# Antibody recognition of an ABM domain-containing protein

The target is an ABM domain-containing protein from Gammaproteobacteria: MIVIRIRLKVDQENKHALLTHLKTEVQKNKTLSGCLTYSLYQDVSESNTYLLYEEWDNLESFNLYKNSAEFQKIMIALSPLLAGPPDSVYYDSEIVGP

The starting antibody Fv, numbered sequentially along each chain, is: VH: EVQLQQSGPELVKPGASVKMSCKASGYGSTSQLAHWVKQKPGQGLEWIGYIFLDDGYIKYNEKFKGKATLTSDKSSSTAYMELSSLTSEDSAVYYCARDLVMSYWGQGTLVTVSA VL: DIVMTQSPATLSVTPGDRVSLSCRASQSVYNWLHWYRQKSHESPRLLIKYVNILESGIPSRFSGSGSGSDFTLSINSVEPEDVGVYYCQNTDQTPVTFGSGTKLEIK

Here is the predicted structure of the unmutated complex.
Amino acid sequence: MIVIRIRLKVDQENKHALLTHLKTEVQKNKTLSGCLTYSLYQDVSESNTYLLYEEWDNLESFNLYKNSAEFQKIMIALSPLLAGPPDSVYYDSEIVGP
Amino acid sequence: EVQLQQSGPELVKPGASVKMSCKASGYGSTSQLAHWVKQKPGQGLEWIGYIFLDDGYIKYNEKFKGKATLTSDKSSSTAYMELSSLTSEDSAVYYCARDLVMSYWGQGTLVTVSA
Amino acid sequence: DIVMTQSPATLSVTPGDRVSLSCRASQSVYNWLHWYRQKSHESPRLLIKYVNILESGIPSRFSGSGSGSDFTLSINSVEPEDVGVYYCQNTDQTPVTFGSGTKLEIK
Repeated sequence: MIVIRIRLKVDQENKHALLTHLKTEVQKNKTLSGCLTYSLYQDVSESNTYLLYEEWDNLESFNLYKNSAEFQKIMIALSPLLAGPPDSVYYDSEIVGP
Repeated sequence: EVQLQQSGPELVKPGASVKMSCKASGYGSTSQLAHWVKQKPGQGLEWIGYIFLDDGYIKYNEKFKGKATLTSDKSSSTAYMELSSLTSEDSAVYYCARDLVMSYWGQGTLVTVSA
Repeated sequence: DIVMTQSPATLSVTPGDRVSLSCRASQSVYNWLHWYRQKSHESPRLLIKYVNILESGIPSRFSGSGSGSDFTLSINSVEPEDVGVYYCQNTDQTPVTFGSGTKLEIK
């Protein structure tokens, strides 16, 4: 199972535009083949910081998504909105407990 | 008008440490991101890392972990970088830059490590 | 890490020439590609952000194009003040990486 976490920092004036794009992506991407989880969270201690959390059944499924025209469109749409580069980490993971 | 003022040149011996500063004046409240960039004489630009002055979040280039330490003081709009265990390979100009797209650059801090 | 490859390494031109500088990324950086110029003994200066958006105060003879992994900086009529080293940069992930640079000089 592939776990993806992406830290996103946004300036306050861009927050509404960012959330509009990402809420749409969250709803669409939950139905993608191989996508197990696709959720957006806000840091309760820093309101301009978000975590995009994804689980994919394998790397191939994630790479099909990452190479898609839709992924390219969202990366381009976010570029003027973010206050820093997206901070992404990928894990090759197994469930070891409930 | 935003200006970044860096601390002055440093001449230091191998094994020493140096701490440099980068102060923004006239800087707005939109971006709190400060980058540090190394340039050896006659060479290109190498990214060291960044710090967000507002929450202290830091990201390092792996090549500089253990060499560089980033800190900041939000109230004075100042970013700091400390270089430790200096060698001749650390002799370079060190720039600070602000915003994601490095819209503002300091004048550079020359560090010379000489035996 | 994303490798940014610039070509040519050196470009010698006559004032008034149209020039193009190439930047290639080792993987797609989407539109998170920026261009800087560094004049001798100066700090780098942002010219173009997000492929094709001119920074305030940069002359309109500069333009940018490309997408994905292949990008071009164009100067439609080179002036003597354009001498320097030009760097491309990506910011779509960390580490942030710069190209090796293209030195622009006057014949």

Every structure and outcome here comes from computational prediction rather than from an assay.

## Step 1: heavy-chain Y57R and L100F

Heavy-chain Y57R with L100F is predicted to be severely damaging. In the starting design, Y57 in CDR-H2 rests against target R7 and hydrogen-bonds to target D87, while L100 in CDR-H3 covers the target's A83–G84–P85 loop. Arginine might be repelled by R7, and phenylalanine might crowd the loop, but the variant cannot be placed reliably. The starting design remains the current lead.

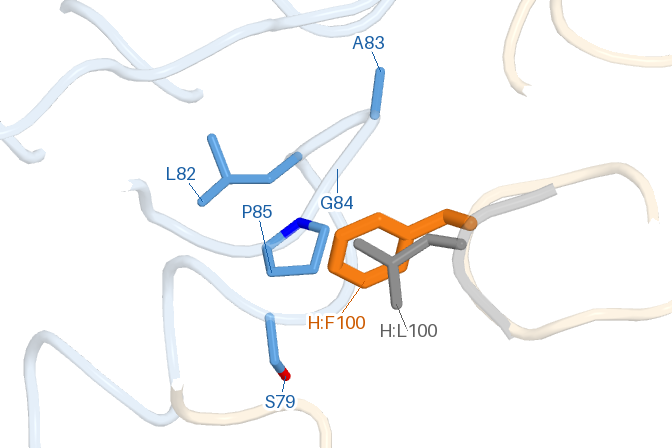
Heavy-chain L100F is overlaid on the earlier design's pose near target A83, G84 and P85, with the old side chain gray, the new one orange and target residues blue. Dashes in these pictures mark polar contacts in a single prediction; the text goes by what most predictions agree on, which may be fewer bonds.

## Step 2: heavy-chain F52W, light-chain W32F and T94A

Heavy-chain F52W with light-chain W32F and T94A comes out far behind in the prediction, with no dependable binding geometry. In the current lead, F52 contacts target K9 and A83, and T94 only grazes the target. W32 hydrogen-bonds to the backbone of target M75 and lies against L78, S79, L82 and P86. Phenylalanine is smaller and lacks the indole NH, making W32F a plausible but unproven cause.

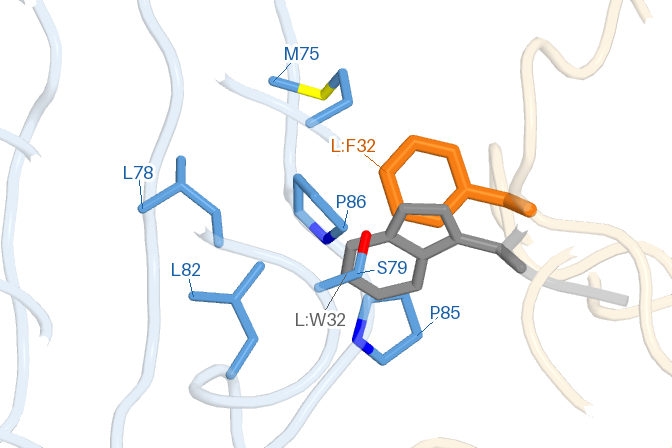
Light-chain W32F is shown with target M75, L78, S79, L82 and P86.

## Step 3: heavy-chain T30I, F52W and Y57E

Combining heavy-chain T30I, F52W and Y57E is predicted to do heavy damage, and the variant's placement is uncertain. T30 has no consistent target contact in the current lead. The other two mutations enlarge the ring beside target K9 and replace the hydrogen-bond partner of target D87 with a like charge. Their separate effects cannot be resolved.

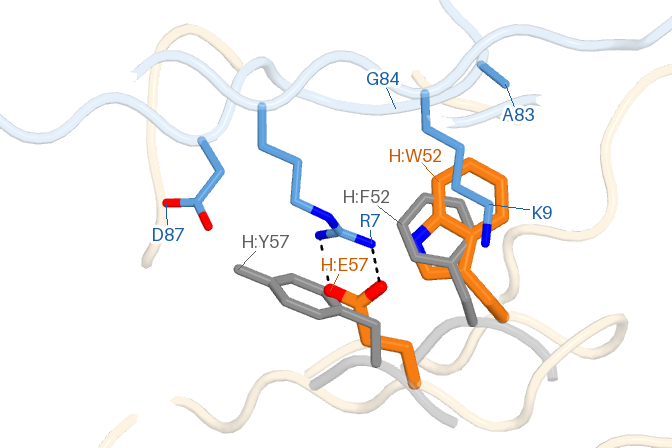
Heavy-chain F52W and Y57E appear with target R7, K9, A83 and D87.

## Step 4: heavy-chain D54Y, light-chain Y30H

The pairing of heavy-chain D54Y and light-chain Y30H falls far behind in the prediction. D54Y gives up a salt bridge to target K9, although it also removes a negative charge near target E46. Y30H puts a smaller, more polar ring where tyrosine lies against target F71, Q72 and M75. Either could be costly, and no trustworthy model of the complex emerges to distinguish them.

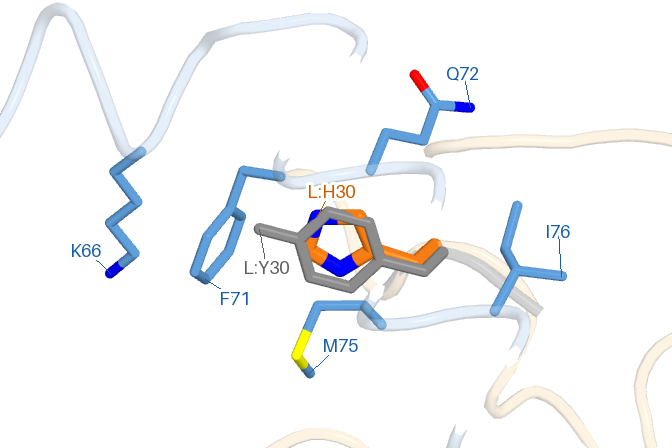
Light-chain Y30H is superimposed on the earlier design's pose beside target F71, Q72 and M75.

## Step 5: heavy-chain V101A, light-chain I53T

Heavy-chain V101A together with light-chain I53T is predicted to be advantageous. Neither position, in CDR-H3 and CDR-L2 respectively, touches the target consistently before or after mutation, so contacts do not explain the gain. Smaller or more polar side chains may let neighboring loops settle differently. Both mutations enter the current lead.

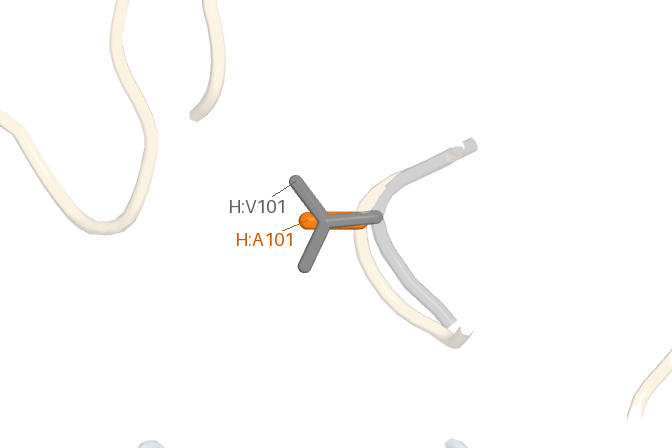
Heavy-chain V101A is shown with no target residue close enough to draw.

## Step 6: heavy-chain F52W, light-chain Y30F and D92L

Heavy-chain F52W with light-chain Y30F and D92L comes out ahead in the prediction. W52 keeps the contacts with target K9 and A83 and extends to G84. F30 meets target F71, Q72 and M75 just as tyrosine does, so the hydroxyl appears dispensable. Position 92 still only brushes target M75 and P86, but leucine may suit these nonpolar neighbors better than aspartate. All three mutations are carried forward, with no way to divide the credit.

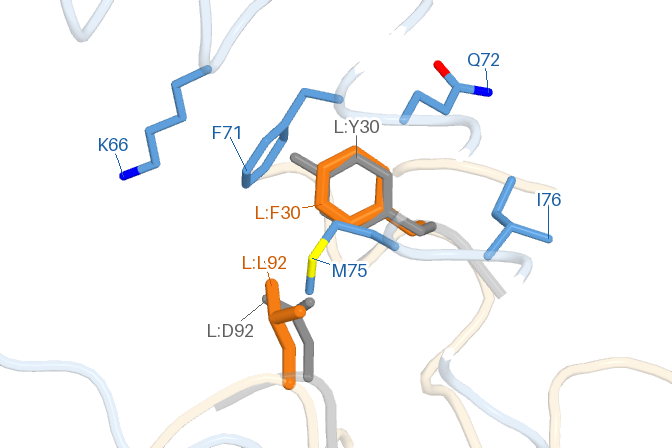
Light-chain Y30F and D92L are drawn with target F71, Q72, M75 and I76.

## Step 7: heavy-chain L33I, W52Q and L100V

Heavy-chain L33I, W52Q and L100V are predicted to be tolerated together, leaving the current lead in place. Position 33 stays at the fringe of the target's A83–P85 loop. Q52 trades ring packing for a hydrogen bond to the backbone of target A83, and the shorter V100 keeps target A83 and G84 but loses P85. Light-chain Y50 gains contact with target P80. These gains and losses may roughly cancel.

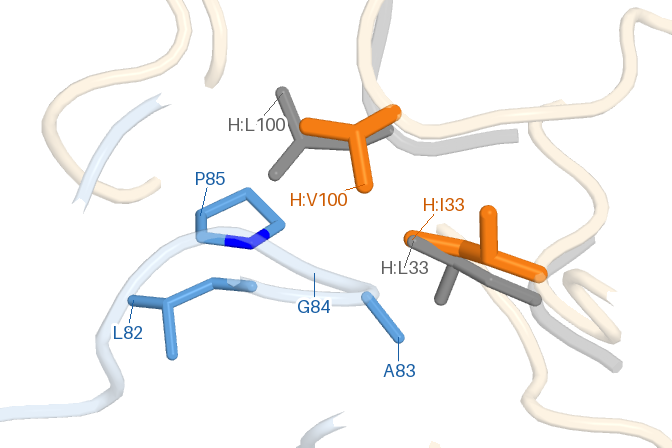
Heavy-chain L100V and L33I are shown beside target L82, A83, G84 and P85.

## Step 8: heavy-chain L100F, light-chain F30Y

With heavy-chain L100F and light-chain F30Y, the design comes out behind in the prediction. Yet F100 adds target L82 to leucine's contacts, and Y30 keeps the same partners as phenylalanine. Light-chain N31 also gains a hydrogen bond to the backbone of target I76, and light-chain Y50 reaches target P80. The contacts do not account for the setback, a reminder that touching more residues need not mean fitting better.

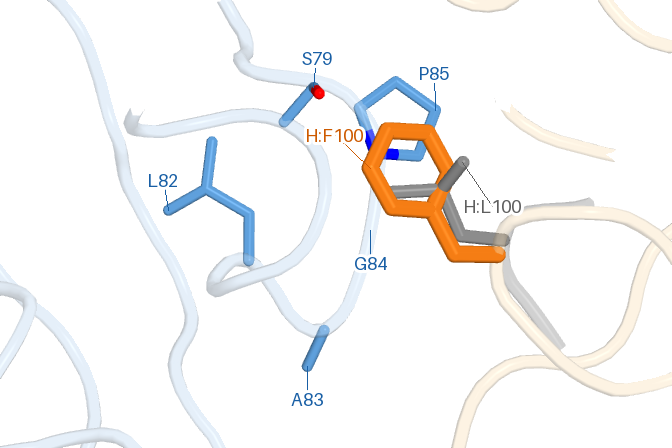
Heavy-chain L100F appears with target L82, A83, G84 and P85.

## Step 9: heavy-chain D54Y and L100Y, light-chain N31M

Heavy-chain D54Y and L100Y with light-chain N31M are predicted to be highly damaging, and no credible pose results. D54 can no longer pair with target K9, and methionine cannot reproduce the hydrogen bond from N31 to target S79. Tyrosine also brings a bulky ring to the target's A83–P85 loop. Both variants containing D54Y fare badly, though neither isolates it.

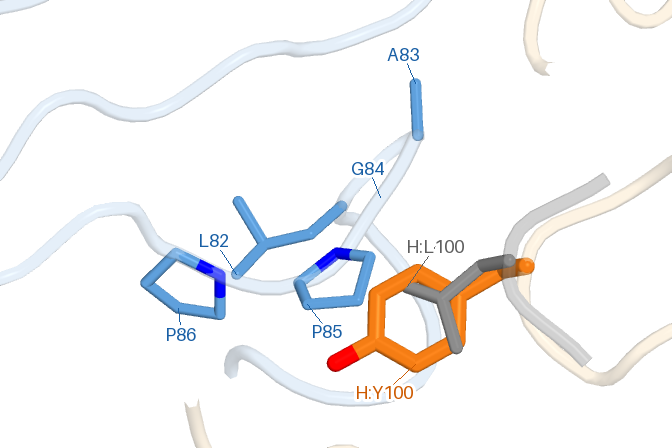
Heavy-chain L100Y is drawn with target L82, A83, G84 and P85.

## Step 10: heavy-chain W52F and L100H

Heavy-chain W52F with L100H comes out ahead in the prediction and becomes the current lead. The restored F52 keeps target K9 and A83 but gives up G84. H100 lies against target A83 and G84, loses P85, and hydrogen-bonds to the backbone of S79 and L82. A compact polar ring plausibly suits the exposed backbone where the target's helix ends, although the two mutations are not separated.

Elsewhere, heavy-chain T30 gains a hydrogen bond to target E13, light-chain N31 gains one to the backbone of target I76, and light-chain Y50 adds contact with target P80.

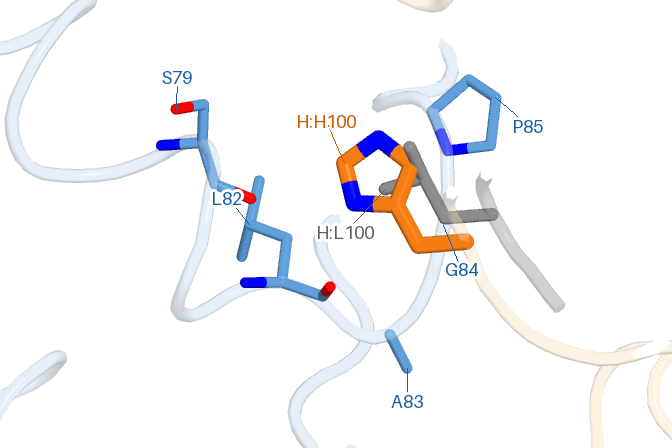
Heavy-chain L100H is shown with target S79, L82, A83 and G84.

## Step 11: heavy-chain Y57S, light-chain N31P and Y50R

The prediction puts heavy-chain Y57S with light-chain N31P and Y50R far behind. S57 only skims target R7 and K9 and loses the hydrogen bond to D87. P31 touches target M75, I76 and S79 but lacks both of asparagine's hydrogen bonds, while R50 retains contact with target S79 and P80.

The hydrogen bonds from heavy-chain T30 to target E13 and from heavy-chain H100 to target S79 also vanish, and light-chain F30 shifts from target F71 toward I76. New packing on target P85 apparently cannot offset so many lost polar contacts.

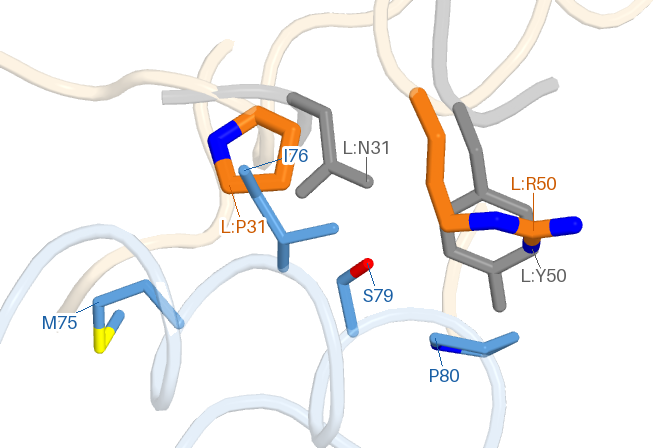
Light-chain N31P and Y50R appear beside target M75, I76, S79 and P80.

## Step 12: heavy-chain D55E and K59R

Heavy-chain D55E and K59R are predicted to be tolerated, and the current lead stands. E55 keeps the salt bridges to target R7 and K9 and adds packing against K9, but stays near the like-charged E46. R59 packs and pairs with target D87 as lysine does. Charge seems to matter more here than exact side-chain shape.

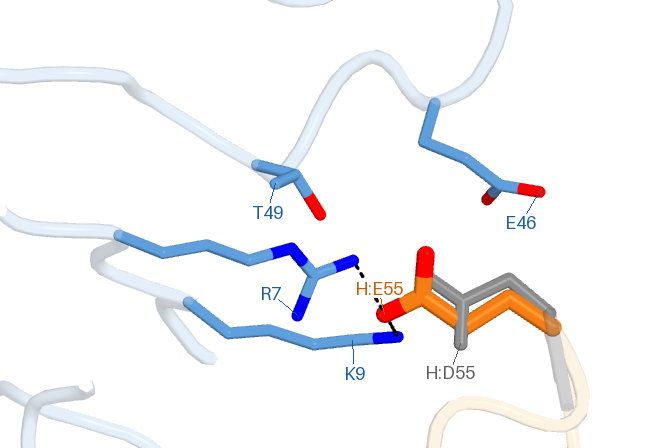
Heavy-chain D55E is drawn with target R7, K9, E46 and T49.

## Step 13: heavy-chain F52W and Y57E

Heavy-chain F52W with Y57E comes out level in the prediction and is not adopted. W52 again reaches target G84, and heavy-chain H100 gains a backbone-to-backbone hydrogen bond with target A83. E57 forms salt bridges to target R7 and K9 but sits near the negative D87, against which heavy-chain K59 no longer packs. Attraction and repulsion may balance.

Both mutations also occur in step 3, so that large setback presumably involves heavy-chain T30I or the earlier sequence background.

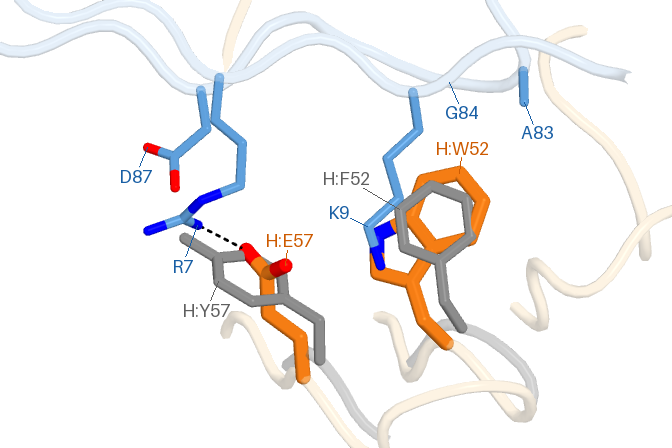
Heavy-chain F52W and Y57E are shown with target R7, K9, G84 and D87.

## Step 14: heavy-chain F52Y and D55E

The heavy-chain pair F52Y and D55E is predicted to be neutral, so the current lead is retained. Y52 keeps its packing on target K9 and A83 and adds a hydrogen bond to the backbone of G84. E55 preserves both salt bridges and hydrogen-bonds to target T49. The new bonds may simply repay the cost of removing these polar groups from water.

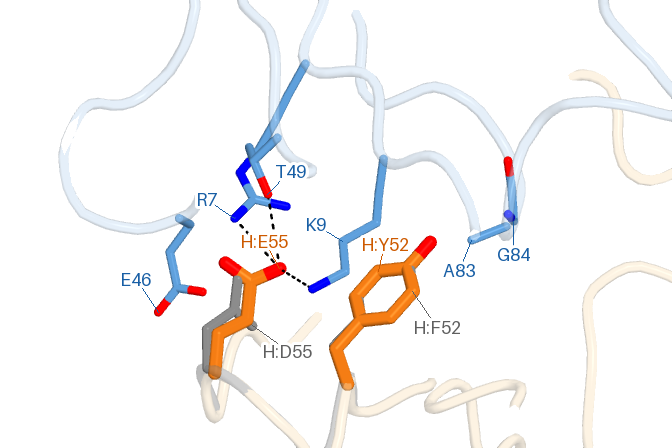
Heavy-chain D55E and F52Y appear with target R7, K9, T49, A83 and G84.

## Step 15: heavy-chain H100F, light-chain F30Y and L92Y

Heavy-chain H100F with light-chain F30Y and L92Y is predicted to be strongly damaging. F100 covers target L82 through P85 but cannot make histidine's hydrogen bonds to the target backbone. Y30 keeps its usual partners, and Y92 only grazes target K66, F71, M75 and P86. The lost hydrogen bonds are a likely contributor, though, as in step 8, F100 arrives alongside F30Y.

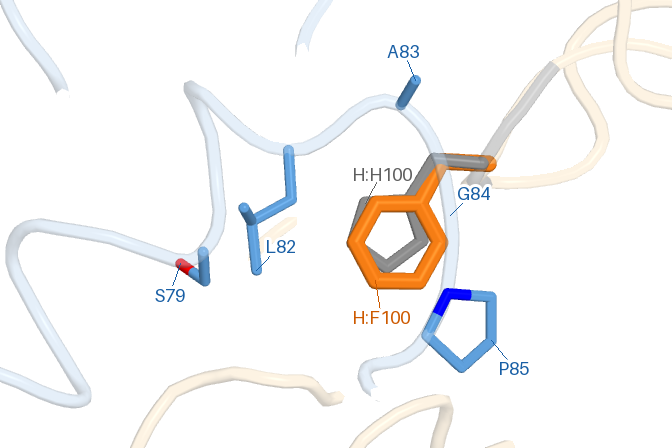
Heavy-chain H100F is drawn with target S79, L82, A83, G84 and P85.

## The best design

The design from step 10 is the overall best, coming out far ahead of the start with a confidently predicted interface. It carries heavy-chain L100H and V101A and light-chain Y30F, I53T and D92L.

Its sequence is: VH: EVQLQQSGPELVKPGASVKMSCKASGYGSTSQLAHWVKQKPGQGLEWIGYIFLDDGYIKYNEKFKGKATLTSDKSSSTAYMELSSLTSEDSAVYYCARDHAMSYWGQGTLVTVSA VL: DIVMTQSPATLSVTPGDRVSLSCRASQSVFNWLHWYRQKSHESPRLLIKYVNTLESGIPSRFSGSGSGSDFTLSINSVEPEDVGVYYCQNTLQTPVTFGSGTKLEIK

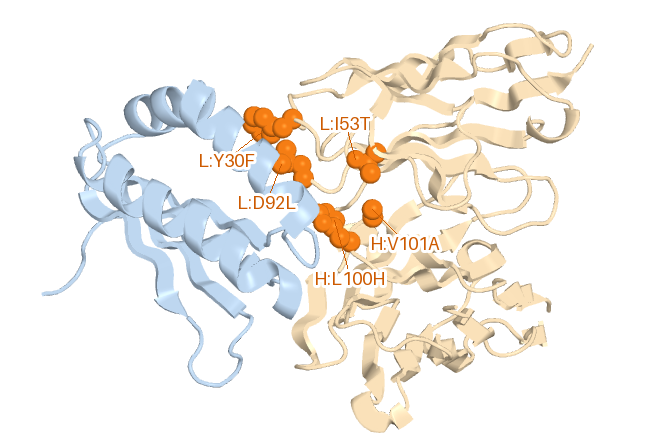
The whole final complex shows the target in pale blue, the antibody in pale orange and side chains that differ from the start as orange spheres.

## What the predictions favor

Along the target's F71–P80 surface, the predictions favor light-chain aromatics: F30 against F71 and M75, W32 reaching from M75 to P86, and Y50 against S79 and P80. Light-chain N31 complements them with hydrogen bonds to target I76 and S79.

At the target's S79–P85 segment, they favor histidine at heavy-chain 100, able to both pack and hydrogen-bond to backbone, with heavy-chain Y50 covering P85. Heavy-chain 52 is more permissive, accepting phenylalanine, tryptophan, tyrosine or glutamine in the combinations tried.

On the target's charged strands, they favor acidic side chains at heavy-chain 54 and 55 facing K9 and R7, and a basic one at 59 facing D87. Heavy-chain 57 suits tyrosine, with glutamate tolerated in one setting.

The predictions argue against phenylalanine or tyrosine at heavy-chain 100, losing the charge at heavy-chain 54, and removing the hydrogen-bonding groups of light-chain N31 and W32. Each warning rests on combined mutations, so none is established for a single position alone.